The binder covers a patch of bacterial large ribosomal subunit protein uL24 made of short strands and their neighboring loops, where nonpolar side chains lie among histidines and charged residues. Structures and binding outcomes here all come from computation, with no experiment behind them.

Target sequence: MIKRGLAKERRKKFHIKKNDTVLVIAGDERGKRGRVLHVLHKHNSILIENVNFIRRSTKAKRVDQKGGIVEKEGPVRISNVMLVCTNCDRATRIAHKTLSDGRKVRICKKCGEMI

Starting design, an 82-residue minibinder: SKARARRMFEEYMREAKIRIRRVARENGINPDAAVDYVESIARMFFEINLRDVDSPASEQAAMDDIRELVQNLIEYLVRKAQ

Structure prediction before any mutation:
Amino acid sequence: MIKRGLAKERRKKFHIKKNDTVLVIAGDERGKRGRVLHVLHKHNSILIENVNFIRRSTKAKRVDQKGGIVEKEGPVRISNVMLVCTNCDRATRIAHKTLSDGRKVRICKKCGEMI
Amino acid sequence: SKARARRMFEEYMREAKIRIRRVARENGINPDAAVDYVESIARMFFEINLRDVDSPASEQAAMDDIRELVQNLIEYLVRKAQ
């Protein structure tokens, strides 16, 4: 009884925040790393700098303009990324820990340090 | 209520584009390219957020996300220009 609804809710609790470094682990962008620019919480998606470019034609260019094709990042599903620990620089899962002052923090499961 | 959220978005983007152009010029970024970059991403995310709009509270939440997104993108463009 207790586990049915709560388990789904807790399993969907995503820990990725703006400015985290993430590694893409699935799809065409697999292997790329980047900083999180924005988190779309309701849709379990993030925007990662320099990842998942969506090409768009620029019209009305002057010959002295820098560039040609303007690239812009598209959303990436959180299920396709892993957090990269700032201390050990590895893709990792996290544990949650409550500090002695009552705050909850993210702990790298590979090195044990706070992220 | 989706119609009202869309009007809120368009009004916001008109104001935001003025600011985006100014920040771009101050940082050596082509103003039209900066607007095109920020607006196209903002429109994409707004359409995603619009799916959940069914009340005044959800209208406000959608626009709060867009304002945050636009700010994050402007900060990113400035950082890239350095």
């Amino acid at each position: 009884m207790i586990k049915r609804g709560l388990a789904k809710e807790r399993r969907k609790k995503f820990h990725i925040k703006k400015n985290d470094t993430v590694l893409v682990i699935a799809g065409d962008e697999r292997g790329k790393r980047g900083r999180v620019l924005h988190v779309l919480h309701k849709h379990n998606s993030i925007l990662i700098e320099n990842v998942n470019f969506i090409r768009r034609s620029t019209k009305a260019k002057r010959v002295d303009q820098k560039g040609g094709i303007v690239e812009k990042e598209g959303p990436v599903r959180i299920s396709n990324v892993m957090l990269v620990c700032t201390n050990c620089d590895r893709a990792t899962r996290i544990a949650h820990k409550t500090l002695s002052d009552g705050r909850k923090v993210r702990i790298c499961k590979k090195c044990g340090e706070m992220i | 209520s989706k119609a009202r959220a869309r009007r809120m978005f368009e009004e916001y983007m008109r104001e935001a584009k003025i600011r985006i152009r100014r920040v771009a010029r101050e940082n050596g970024i082509n103003p039209d390219a900066a607007v095109d970059y920020v607006e196209s991403i903002a429109r994409m995310f707004f359409e995603i957020n619009l799916r959940d709009v069914d009340s005044p509270a959800s209208e406000q939440a959608a626009m709060d996300d867009i304002r945050e997104l636009v700010q994050n993108l402007i900060e990113y463009l400035v950082r890239k220009a350095q």

The binder meets this patch with its second and third helices. Each candidate mutates the baseline, the best design so far, and is compared with it.

The first candidate carries p.Asn49Arg and p.Asp65Asn. In helix 2, Asn49 grazes target Leu40 and His43; in helix 3, Asp65 hydrogen-bonds to target His38. Together the mutations sharply lower predicted affinity. No reliable pose emerges, so either the bulky cation or the lost carboxylate could be responsible.

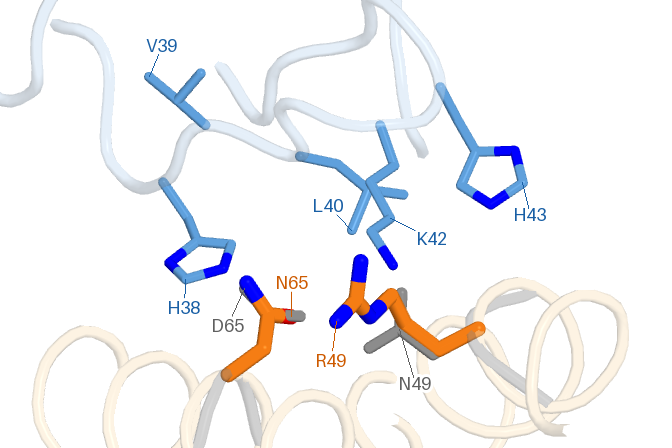
The p.Asn49Arg and p.Asp65Asn variant on the earlier pose near target His38, Leu40 and His43, with old side chains gray, new ones orange and target residues blue. Only one of the repeated predictions is pictured each time, with dashes for its possible hydrogen bonds; the description keeps to bonds found in a majority of the models.

Next, p.Met44Leu replaces a helix 2 methionine resting on target Ile54 and Pro75. The variant is predicted to associate about as readily as the baseline and is not kept. Leucine holds only Ile54, apparently enough nonpolar contact here.

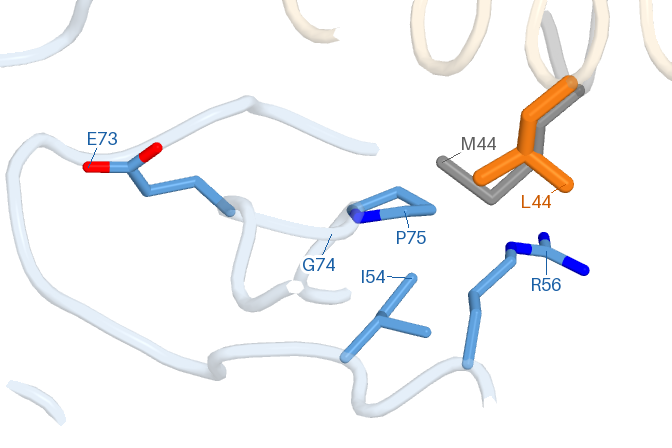
Mutation p.Met44Leu beside target Ile54 and Pro75.

Here p.Asp36Glu is examined, at a helix 2 residue that brushes target Arg56. Modelled binding is essentially unaffected, so the baseline stands. Glutamate reaches target Val70 while binder Tyr76 loses its hydrogen bond to target Asn50, possibly an even trade.

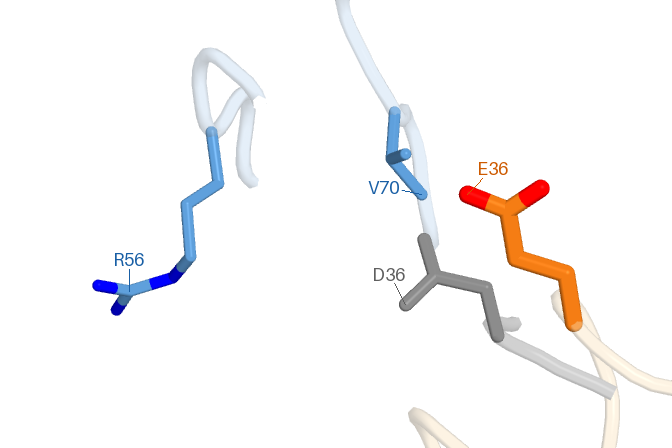
Mutation p.Asp36Glu with target Arg56 and Val70.

Another candidate pairs p.Ala33Glu with p.Tyr37Phe in helix 2. Ala33 has no stable target contact; Tyr37 lies against target Lys72 and hydrogen-bonds to Glu73. Predicted affinity improves, making this the baseline. Glu33 contacts nothing steadily, but Phe37 and binder Tyr76 now meet target Phe53, and binder Ile48 gains target Pro75. This nonpolar packing may outweigh the lost contacts with target Lys72 and Glu73.

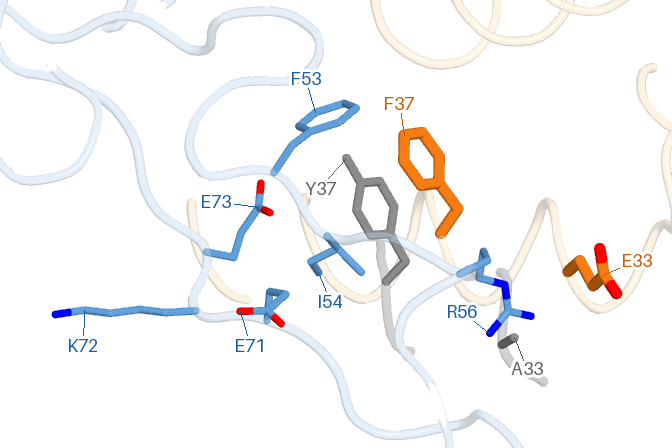
Mutations p.Ala33Glu and p.Tyr37Phe near target Phe53, Lys72 and Glu73.

Then come p.Ser40Gly, p.Asn49Gln and p.Lys80Arg. Ser40, in helix 2, now lacks a steady partner; Asn49 skims target Leu40 and His43; and Lys80, in helix 3, skims target Glu49. Put simply, the binder is expected to stick about as before, and the baseline stays. The longer Gln49 settles on target Leu40, while Gly40 and Arg80 make no lasting contact.

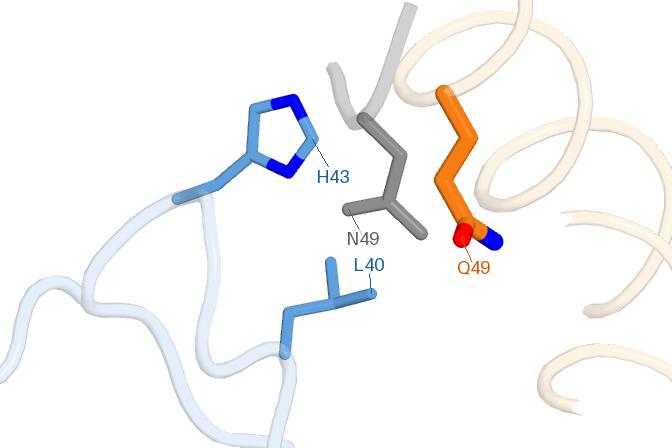
Mutation p.Asn49Gln beside target Leu40 and His43.

The following candidate combines p.Phe37Tyr, where the ring sits on target Phe53, with p.Lys80Arg, at the fringe of target Glu49. It lowers predicted affinity and is dropped. Tyr37 regains its hydrogen bond to target Glu73, and Arg80 finds no partner. Binder Ile48 and Tyr76 lose target Pro75 and Phe53, respectively, which may explain the cost.

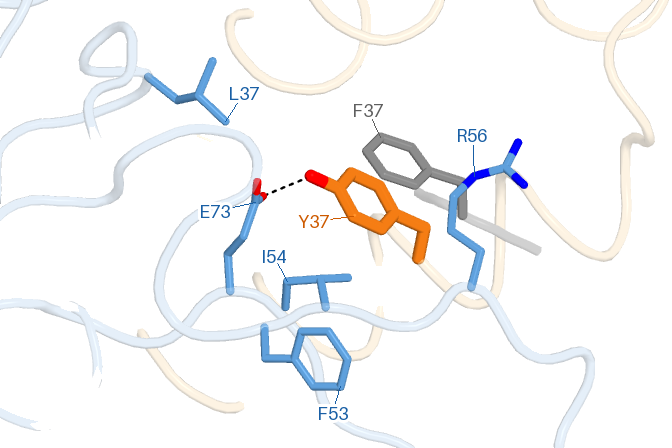
Mutation p.Phe37Tyr with target Phe53 and Glu73.

Now p.Ser40Gly and p.Asn49Gln appear by themselves, replacing the unengaged serine and the asparagine that grazes target Leu40 and His43. Modelled association matches the baseline, which remains. Gln49 again rests on target Leu40, seemingly too small a gain to matter.

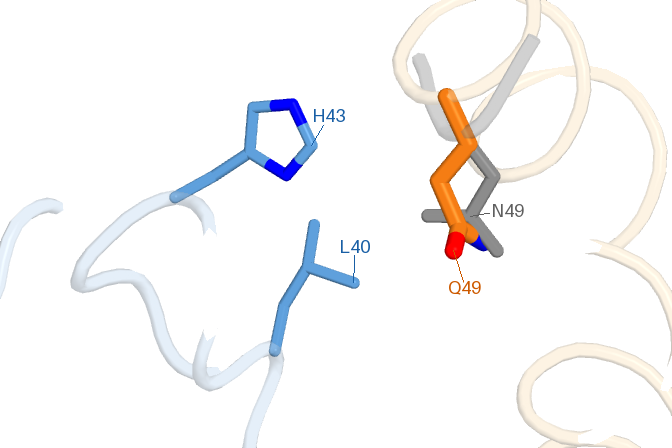
Mutation p.Asn49Gln near target Leu40 and His43.

Here p.Phe37Tyr is examined alone, changing the ring that contacts target Phe53. Predicted binding is diminished, and phenylalanine stays. Tyrosine lies on target Ile69 and Lys72 and hydrogen-bonds to Glu73, but binder Ile48 and Tyr76 again lose target Pro75 and Phe53. In this background, the hydroxyl seems to favor a less well-packed arrangement.

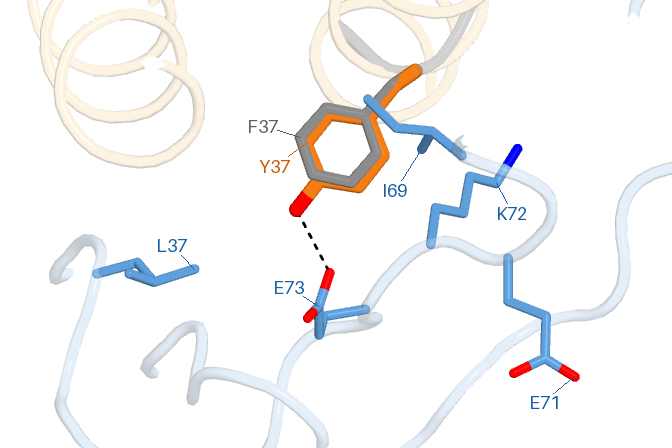
Mutation p.Phe37Tyr, with the old binder on the new pose, near target Ile69, Lys72 and Glu73.

The next set is p.Ser40Thr, p.Asp65Glu and p.Lys80Val. Ser40 is unengaged, Asp65 hydrogen-bonds to target His38, and Lys80 brushes target Glu49. Computed affinity is greatly reduced, and the set is discarded. Thr40 grazes target Ile54, Glu65 keeps His38 and adds target Leu40, and Val80 is unengaged. These contacts do not explain the drop, though threonine and valine, being beta-branched, generally suit helices poorly.

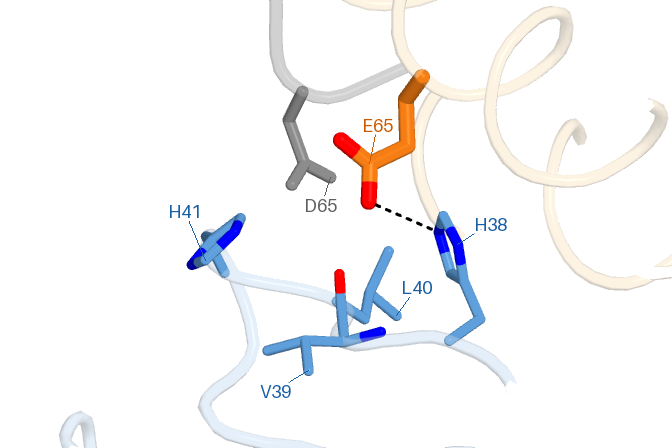
Mutation p.Asp65Glu beside target His38 and Leu40.

Another candidate joins p.Phe37Tyr, p.Ser40Gly and p.Asn49Gln. Phe37 rests on target Phe53, Ser40 is free, and Asn49 skims target Leu40 and His43. This binder is predicted to stick more tightly and becomes the baseline. Tyr37 lies along target Val70, Lys72 and Glu73, hydrogen-bonding to the last; Gly40 brushes Lys72; and Gln49 covers target Leu40 and His43. Binder Asp36 gains a salt bridge to target Lys72, and binder Ile41 meets target Leu47 and Lys72, although binder Tyr76 loses target Phe53 and binder Arg79 its salt bridge to target Glu49.

Tyrosine alone was unfavorable and the other pair neutral, so the effect depends on the combination. Perhaps glycine makes room for the target loop to settle against the tyrosine.

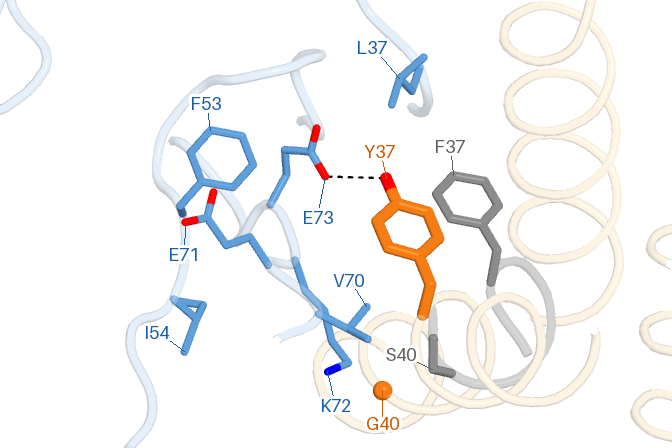
Mutations p.Phe37Tyr and p.Ser40Gly with target Val70, Lys72 and Glu73.

Next are p.Phe45Tyr and p.Leu69Met. Phe45, in helix 2, nestles among target His38, Leu40, Leu47 and Pro75; Leu69, in helix 3, touches His38. They lower predicted affinity steeply and are not retained. Met69 keeps His38 but Tyr45 loses it, and binder Ile41 and Ile48 shed contacts. A hydroxyl may fit this largely nonpolar site poorly, though neither mutation is isolated.

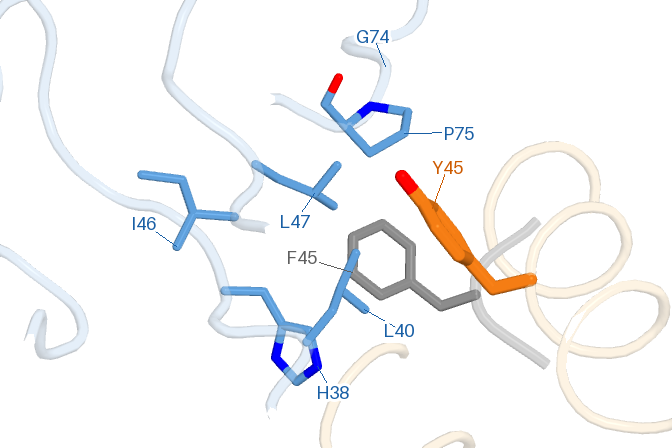
Mutation p.Phe45Tyr among target His38, Leu40, Leu47 and Pro75.

The pair p.Phe45Met and p.Asp65Leu alters that same ring and the aspartate that hydrogen-bonds to target His38 and touches Leu40. The variant is predicted to associate far less readily, leaving the baseline in place. Its pose is uncertain; losing aromatic packing, the hydrogen bond or both could account for this.

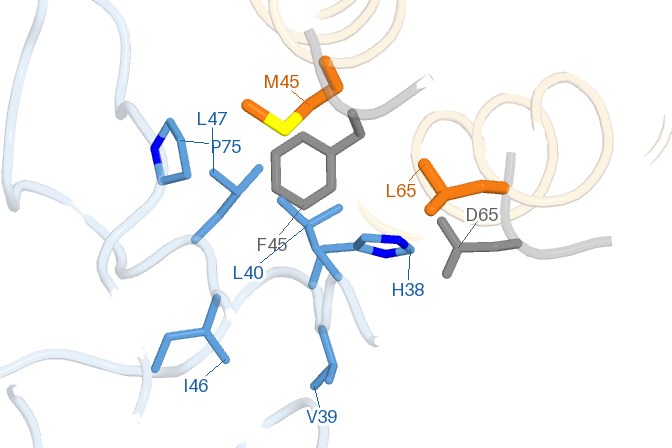
Mutations p.Phe45Met and p.Asp65Leu near target His38, Leu40 and Leu47.

Here p.Glu26Gln is examined, at a helix 1 position without steady target contact. Modelled binding is essentially unaffected, and glutamate stays. Glutamine is equally unengaged, so this charge probably matters little.

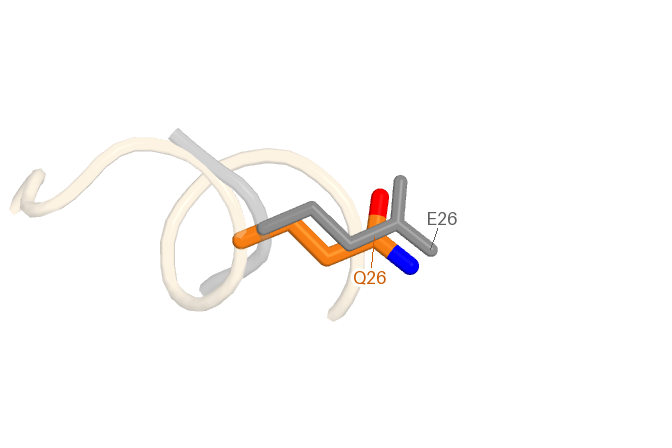
Mutation p.Glu26Gln, with no target residue close enough to draw.

With p.Glu39Lys, a helix 2 residue lacking steady target contact reverses its charge. Predicted affinity improves, giving a new baseline. Lys39 also stays clear of the target, while binder Met44 gains target Pro75. The effect is presumably indirect, and the contacts do not reveal its mechanism.

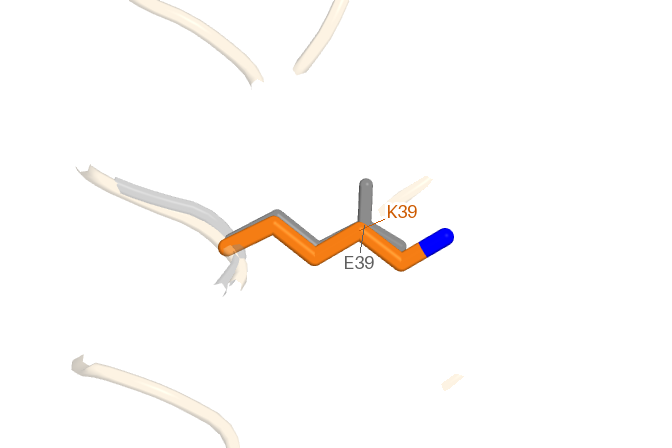
Mutation p.Glu39Lys, with no target residue within drawing range.

Then come p.Asp36Glu, p.Tyr37Gln and p.Leu73Asn. Asp36 forms a salt bridge with target Lys72, Tyr37 lies on target Lys72 and Glu73 and hydrogen-bonds to the latter, and Leu73, in helix 3, grazes target Leu47. The binder is expected to stick far less tightly, so the baseline holds. No dependable pose results. Swapping a ring and a leucine for amides may weaken both interface and helix packing.

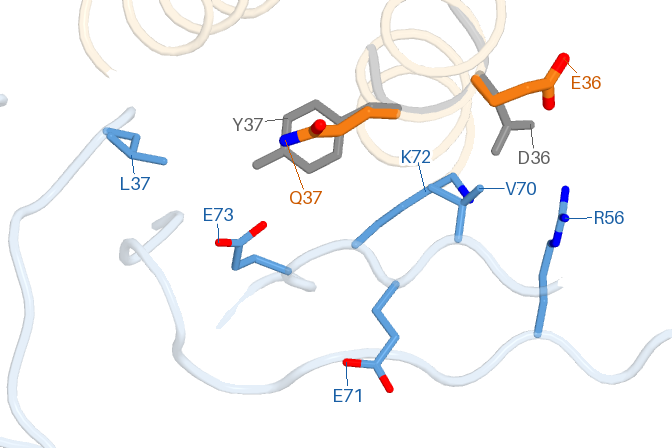
The p.Asp36Glu and p.Tyr37Gln variant on the earlier pose, near target Lys72 and Glu73.

A further candidate carries p.Gln49Met, p.Leu69Ile and p.Tyr76Phe. Gln49 contacts target Leu40 and His43, Leu69 target His38, and Tyr76, in helix 3, target Leu37 and Glu49. The mutations markedly lower predicted affinity and are dropped. Each new residue keeps those partners, but binder Asp36, Phe45 and Ile48 lose target Lys72, His38 and Leu40, respectively. Despite new packing on target Leu37 and Leu47, the helices may sit less well.

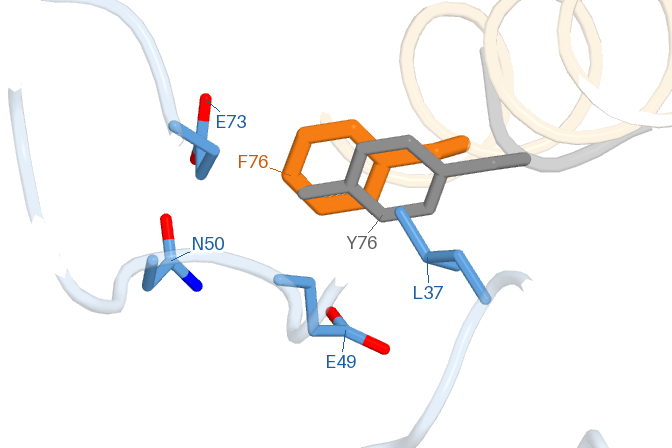
Mutation p.Tyr76Phe beside target Leu37 and Glu49.

The best design carries p.Ala33Glu, p.Glu39Lys, p.Ser40Gly and p.Asn49Gln. Its modelled interface is confident, and its predicted binding is far better than the start's.

Final sequence: SKARARRMFEEYMREAKIRIRRVARENGINPDEAVDYVKGIARMFFEIQLRDVDSPASEQAAMDDIRELVQNLIEYLVRKAQ

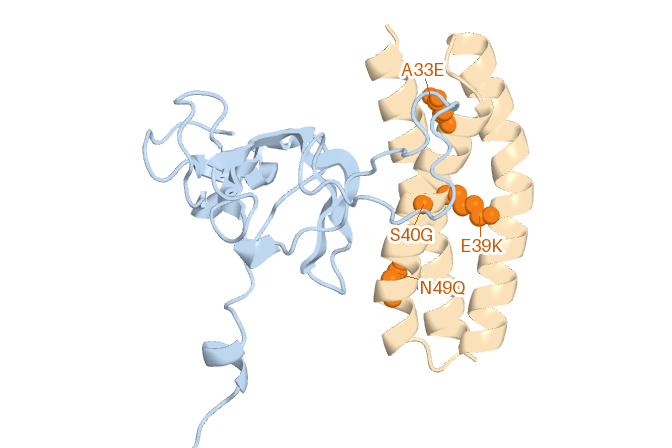
The whole final complex, with the target pale blue, the binder pale orange and side chains that differ from the start as orange spheres.

For this target, the predictions favor a nonpolar center on helix 2: binder Ile41, Met44, Phe45 and Ile48 over target Leu40, Leu47, Ile54 and Pro75, with leucine tolerated at 44. Around it, binder Asp65 and Asn72 hydrogen-bond to target His38, Asp52 to target His43, and Glu75 pairs with target Lys18, while binder Leu69 and Tyr76 cover target His38 and Leu37, respectively. Binder position 37 suits an aromatic ring: phenylalanine alongside Ser40 and Asn49, but preferably tyrosine alongside Gly40 and Gln49, where binder Asp36 also pairs with target Lys72. Lysine is favored over glutamate at binder position 39.

The predictions argue against replacing binder Phe45, Asp65 or Leu69, even conservatively, and against small polar substitutes at 37 and 73. Those changes only appear in combinations, so their individual costs remain uncertain.